User: The target is the bacterial energy transducer TonB: MSQKPQRKKQFVRTPAYPGGSKALRDFIQRNVRYPTEALVKRIEGDVHVAFEVDEEGYVHRPRVLRGIGYGCDEEAVRVVSLLRYRPVRNRGVKVTAHMDLVIHFRLPSAQPLEIVYHYRPASDS

The starting nanobody, numbered sequentially like the target, is: QVQLQESGGGLVQAGGSLRLSCAASGSISGRQIMGWYRQAPGKQRELLASITNSGNTAYADSVKDRFTISRDNAKNTVYLQINSLKPEDTAVYYCNSFSVRPDRPTDEYWGQGTQVTVSS

The two are predicted to dock like this:
């Protein structure tokens, strides 16, 4: 008699975000509001947020593991609280997944303007 | 696209004052966060002061007692009053702006700079 086949996956499932990683990044980018204090002080950085996702896809207990202050930590928590993951199809089983995300606060970067004559075709306007 | 033009620099005696101006023109839409930087020879560019459309300000600790940023929204112009000037304030002063749309920063713009030279 051969080895028993593996009949099922682990009971713990990683929550899936609708549309995958790209959709998650896009949602975060659309919804982050740069705090005024961070803007005027030109603060950039990364906020690390831990949270839990239940079997219905809701986010619980978002909290900052590493922050940068200036209102960015509170904003990162707010955005993570807006996330909704796919519900787990494991009927009646209570599942809590532990997750983390990094929320990026970046100001626009100006490229050096002058090597203009090399890449300004007149016909593109 | 926004163009920034600084003016008001020049040669001044130590202890004197100047008022720098930065006029913004072009396709100005949404909110602008405007600020002043300086760069002395051999030094890194440093942020001095910053102001929002609504008048929120921030200053570098090194200049907060001597420099004042203000704005005239009707003229799309930001001013930097620089008082009690010292020879170590000698630098090129740059105006900077970035747009906020809707609630996140987007495009960044720089002026050409204006020279401030403080003689002892």
């Amino acid at each position: 008699m051969s080895q028993k086949p593996q009949r099922k996956k682990q009971f713990v499932r990683t929550p899936a975000y609708p549309g995958g990683s790209k959709a998650l990044r896009d949602f975060i980018q659309r919804n982050v509001r740069y705090p005024t204090e961070a803007l005027v002080k030109r603060i950039e950085g990364d906020v690390h947020v831990a949270f839990e996702v239940d079997e219905e896809g809701y986010v619980h207990r978002p909290r900052v593991l590493r922050g940068i202050g200036y209102g960015c930590d509170e904003e990162a928590v707010r955005v993570v609280s807006l996330l909704r993951y796919r519900p787990v199809r494991n009927r009646g089983v209570k599942v809590t997944a532990h997750m983390d995300l990094v929320i990026h606060f970046r100001l626009p970067s100006a490229q050096p303007l002058e090597i203009v004559y090399h890449y300004r075709p007149a016909s593109d306007s | 696209q926004v163009q920034l033009q600084e003016s008001g620099g020049g040669l001044v005696q130590a202890g004197g004052s100047l008022r720098l101006s930065c006029a913004a023109s072009g396709s100005i839409s949404g909110r602008q966060i405007m600020g002043w930087y300086r760069q002395a020879p051999g030094k890194q560019r440093e942020l001095l002061a910053s102001i929002t459309n609504s008048g929120n300000t921030a200053y570098a600790d090194s200049v907060k007692d001597r420099f004042t940023i203000s704005r005239d929204n009707a003229k799309n112009t930001v001013y930097l009053q620089i008082n009690s000037l010292k020879p170590e304030d000698t630098a090129v002063y740059y105006c900077n702006s970035f747009s906020v749309r809707p609630d996140r920063p987007t495009d960044e713009y720089w002026g050409q700079g204006t020279q401030v030279t403080v003689s002892s």

Model: Every structure and outcome here comes from computational prediction, with no lab measurement behind it.

User: If I introduce V100L and P105V in CDR3, does binding go down?

Model: Yes, predicted binding drops. Originally, V100 touches target L39, and P105 nestles among target Y34, L39, L107 and P108. The variant has no reliable pose, so its contacts cannot explain the loss.

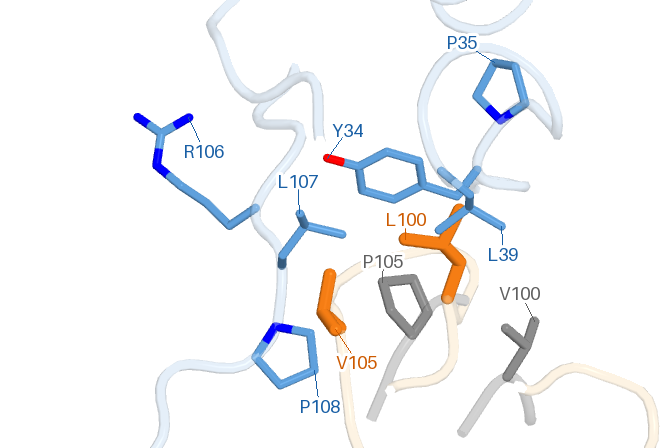
V100L and P105V overlaid on the earlier pose near target Y34, L39 and P108, with old side chains gray, new ones orange and target residues blue. These views use one predicted model apiece and draw its polar contacts as dashes; the text follows the consensus of the predictions, so the two can differ.

User: Does S50N with A58M and D107F bind more tightly or loosely than the running best?

Model: More loosely, the prediction says. In CDR2, S50 hydrogen-bonds to target R42 and the V40 backbone, while A58 lies against target V40 and K41. Binder D107 only grazes target P108. Larger side chains may crowd the site, but the new pose is uncertain.

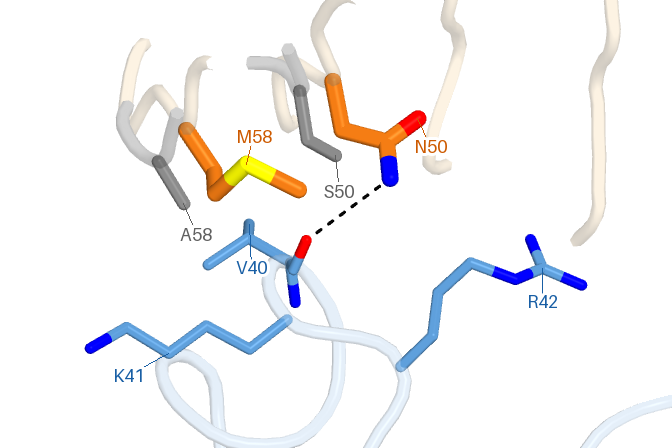
S50N and A58M near target V40, K41 and R42.

User: Do G35Y and S50E leave affinity intact?

Model: No, predicted affinity falls. Binder G35 in CDR1 and S50 both sit near target R42. Glutamate could in principle pair with that arginine, but no dependable pose emerges, perhaps because the replacements are too bulky.

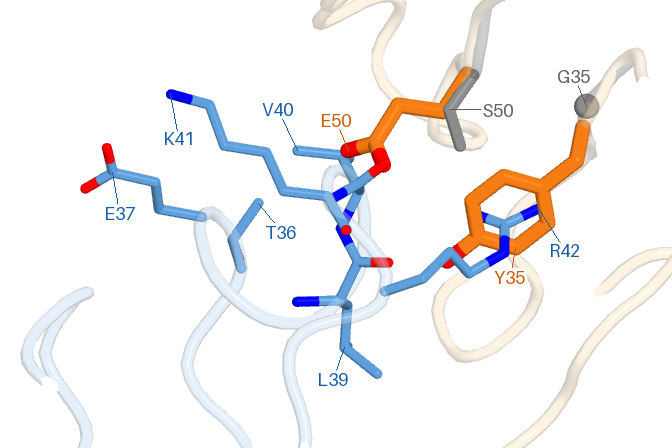
G35Y and S50E overlaid on the earlier pose near target V40 and R42.

User: Would N56L with P102D make a stronger or weaker binder?

Model: Stronger, as modelled, and this becomes the running best. CDR2 position 56 trades contact with target T36 for V40, which binder T52 now also touches. Leucine plausibly suits that nonpolar side chain. CDR3 position 102 has no lasting contact either way, though losing proline could affect the loop.

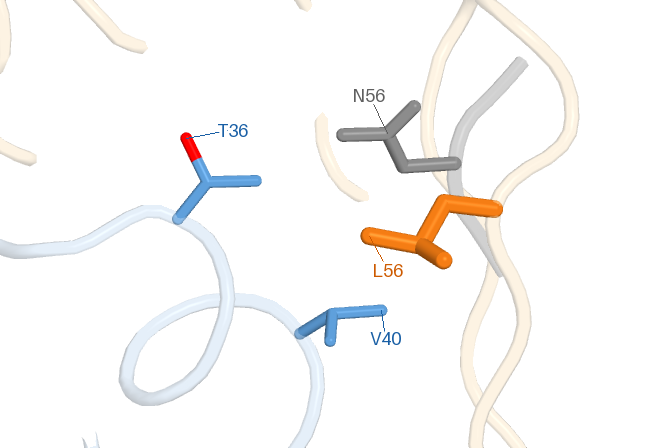
N56L beside target T36 and V40.

User: If I add M34E and P105V, does binding go down?

Model: Yes, predicted binding drops sharply. Binder M34 in CDR1 hardly reaches target R42, and this position usually faces a nanobody's core, where charge is costly. P105's hydrophobic contacts change too, but without a credible pose the cause stays open.

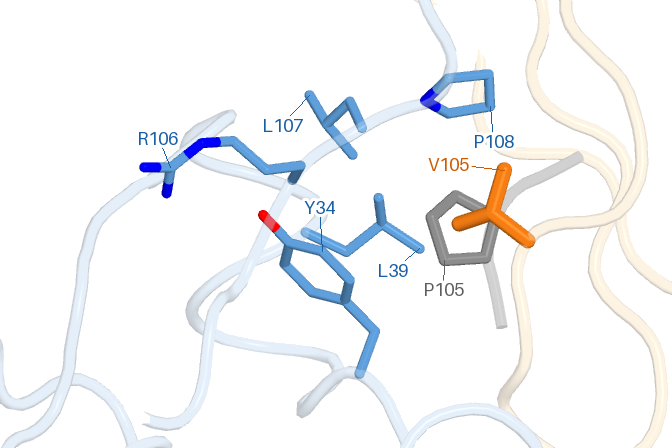
P105V near target Y34, L39, L107 and P108.

User: Do F98Y, D103Q and R104L in CDR3 tighten or loosen binding?

Model: They are predicted to loosen it. Y98 still meets target R42, L107 and P108, and Q103 preserves contacts with target R33 and Y34. L104 exchanges arginine's hydrogen bond to the target R30 backbone for contact with target V32 and Y34. That lost bond may matter, but no mutation is isolated.

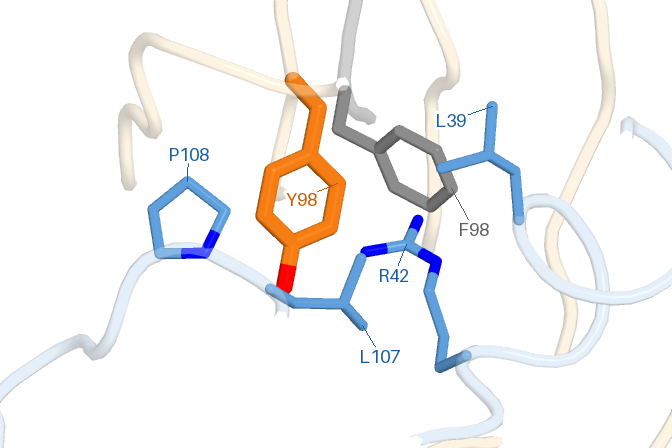
F98Y among target L39, R42, L107 and P108.

User: Does affinity survive I33T, S50D and P105V?

Model: No, computed affinity falls steeply. Binder I33 in CDR1 skims target L39, V40 and R42, S50 supplies hydrogen bonds, and P105 supplies hydrophobic contact. Disturbing them together may be too much, though the pose is too uncertain to tell.

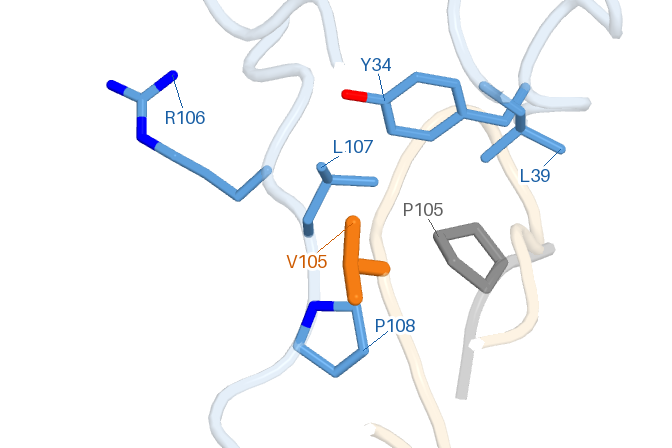
P105V overlaid on the earlier pose near target Y34, L39 and P108.

User: Would Y109A give a stronger or weaker binder?

Model: Neither; the prediction is comparable, and the running best stays. Neither residue at this CDR3 position holds a steady target contact, so the ring appears dispensable.

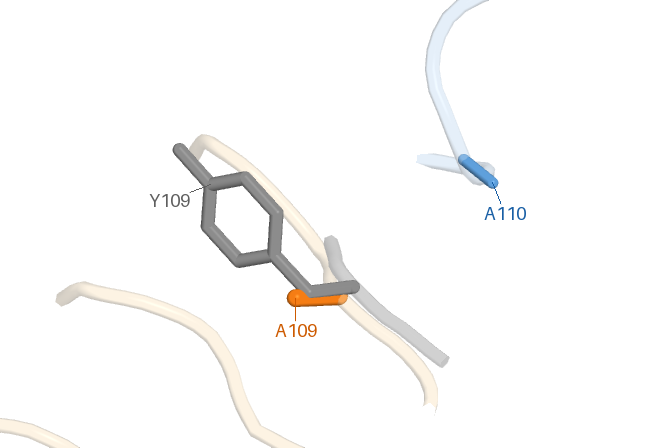
Y109A near target A110.

User: If I introduce D103G and E108L, does binding go down?

Model: No, predicted binding goes up, and both carry forward. G103 loses contact with target R33 but keeps the backbone hydrogen bond to target Y34, which needs no side chain. Binder L108 gives up a backbone bond to target Q111 and lies along target P108, S109 and A110. That uncharged stretch may prefer leucine to glutamate, although either mutation could be responsible.

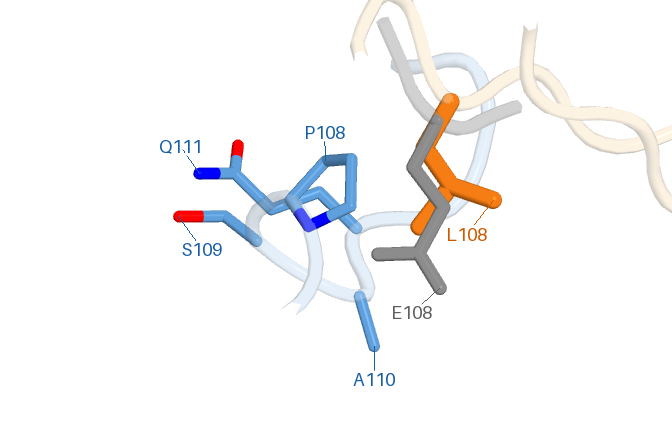
E108L beside target P108, S109, A110 and Q111.

User: Does F98L alone bind more tightly or loosely?

Model: More tightly in the model, making it the running best. Leucine keeps target L39, R42 and P108 and adds L107. Binder I33 gains contact with target V40 and a backbone bond to R42, and framework L47 reaches target K41. Meanwhile, binder T52 and L56 leave V40, and S50 loses its R42 bond. The smaller, nonpolar side chain may let the surfaces settle better.

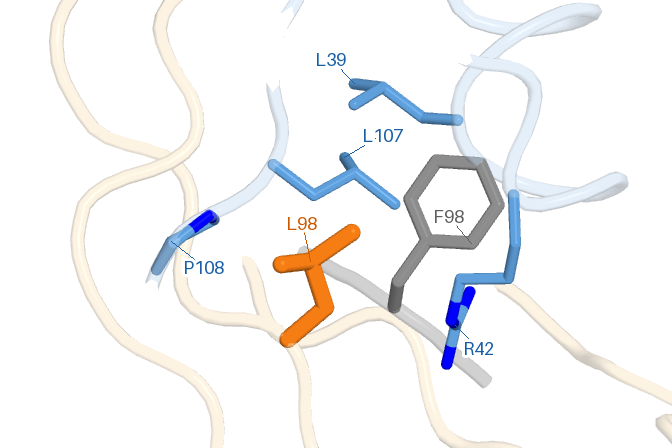
F98L among target L39, R42, L107 and P108.

User: Do G35S, V100G and T106L leave affinity intact?

Model: No, predicted affinity plunges, and the pose shifts. Binder S35 gains a hydrogen bond to target R42, and L106 now leans on target Y34 and P108. However, binder positions 98 and 100 both lose target L39, and I33 loses its R42 bond. The new contacts apparently cannot compensate.

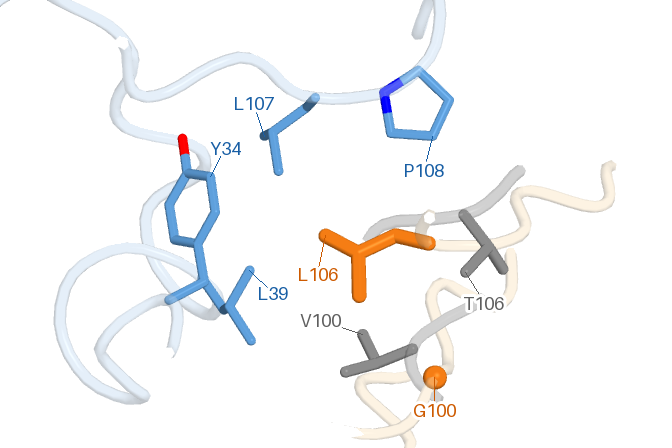
V100G and T106L near target Y34, L39, L107 and P108.

User: Would S50I make it stronger or weaker?

Model: Much weaker, by prediction. Isoleucine touches target V40 and R42 but lacks serine's hydroxyl for bonding to the V40 backbone. Binder I33 and A58 also lose V40, and L47 loses target K41. With the asparagine, glutamate and aspartate designs, this suggests the site needs a small hydrogen-bond donor.

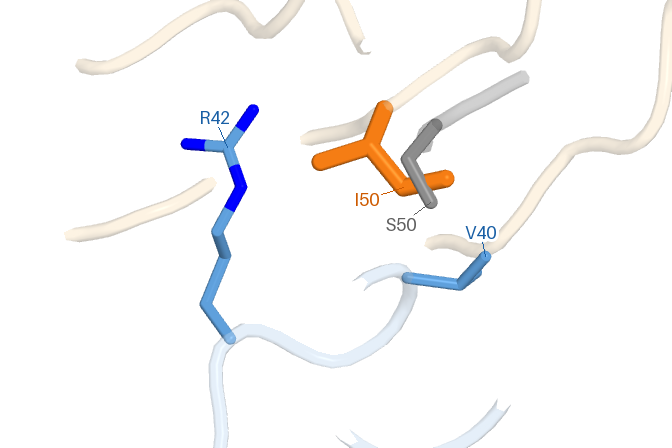
S50I beside target V40 and R42.

User: If I introduce P105V, D107G and L108N, does binding go down?

Model: No, predicted binding rises, giving a new running best. V105 retains target Y34, L39 and P108 but not L107, while G107 remains peripheral. Leucine 108 had only been brushing the target; asparagine hydrogen-bonds to the target P108 backbone, a plausible benefit. Binder S50 regains its target R42 bond and T52 regains V40, while binder Y37 loses its R42 bond and L98 loses L39 and P108. P105V appears in earlier losing designs too, so its effect may depend on its companions.

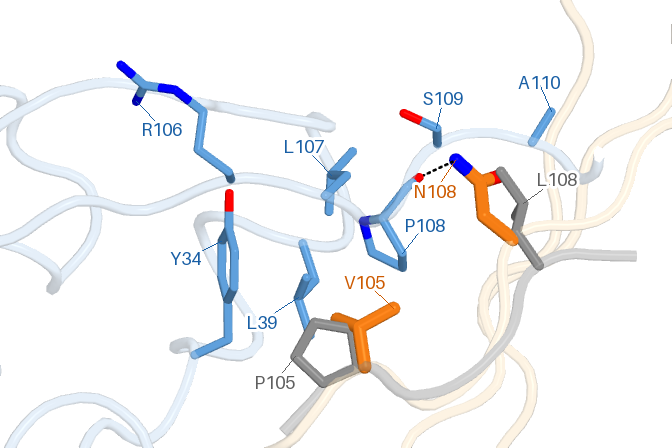
P105V and L108N near target Y34, L39 and P108.

User: Does G107V tighten or loosen binding?

Model: It is expected to loosen it. Glycine scarcely meets target P108, whereas valine reaches target Q111, but binder T52 loses target V40. A branched side chain may restrict CDR3, though the contacts do not settle this.

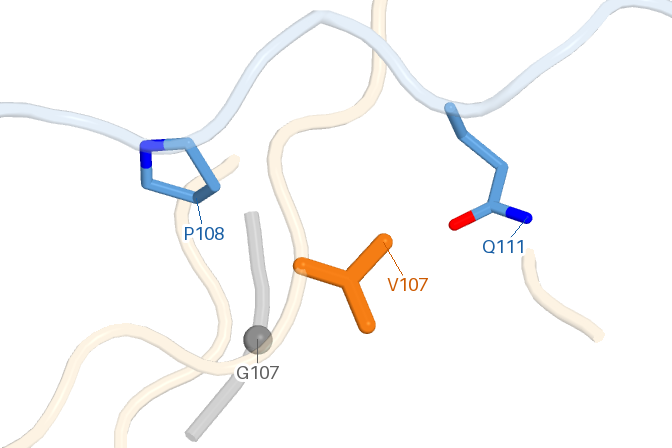
G107V near target P108 and Q111.

User: Is affinity preserved with I33D and T57I?

Model: No, modelled affinity drops heavily. Binder I33 rests against target L39 and V40 and bonds to R42 through its backbone. In a shifted pose, D33 instead forms a salt bridge with target R33 and hydrogen bonds with T36. CDR2 position 57 stays marginal, while S50's R42 bond and V105's contact with target Y34 disappear. Charge probably suits the original hydrophobic patch poorly.

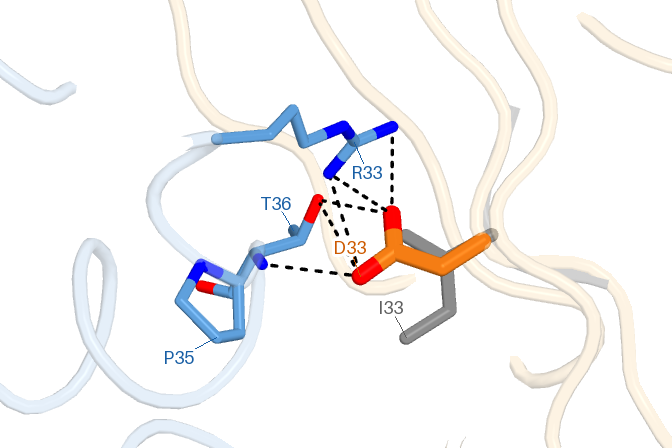
I33D near target R33, P35 and T36, with the old binder overlaid on the new pose.

User: Which design is best overall, and what does this target want?

Model: The best carries N56L, F98L, P102D, D103G, P105V, D107G and E108N. It is predicted to bind far better than the start, with a confidently modelled interface.

Its sequence is: QVQLQESGGGLVQAGGSLRLSCAASGSISGRQIMGWYRQAPGKQRELLASITNSGLTAYADSVKDRFTISRDNAKNTVYLQINSLKPEDTAVYYCNSLSVRDGRVTGNYWGQGTQVTVSS

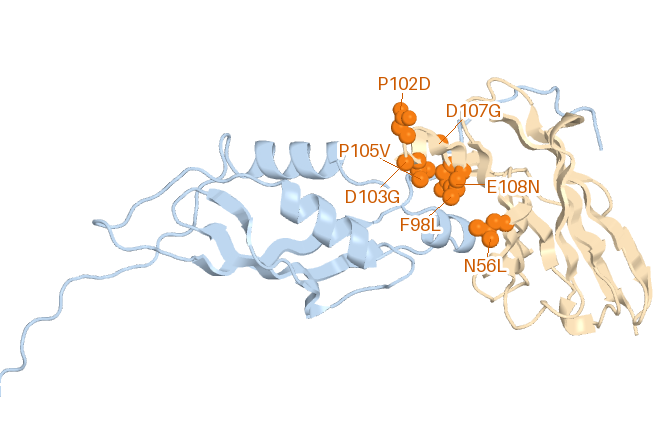
The final complex, with the target pale blue, the binder pale orange and side chains that differ from the start as orange spheres.

The predictions favor moderately sized nonpolar side chains at binder I33, L98, V100 and V105, covering a patch formed by target Y34, L39, V40, L107 and P108. Binder L47, T52 and A58 extend that coverage around target V40, K41 and R42. Polar anchors complete it: S50 bonds to the target V40 backbone and R42, N96 to R42, and G103, R104 and N108 to the target backbone at Y34, R30 and P108, respectively.

They favor keeping serine at binder position 50, leucine over phenylalanine at 98 and glycine over valine at 107. Less certainly, since these changes come in combinations, they argue against charge at 33 or 34 and against removing the side chain at 100. New contacts are best avoided when they displace the binder from target L39, V40 and R42.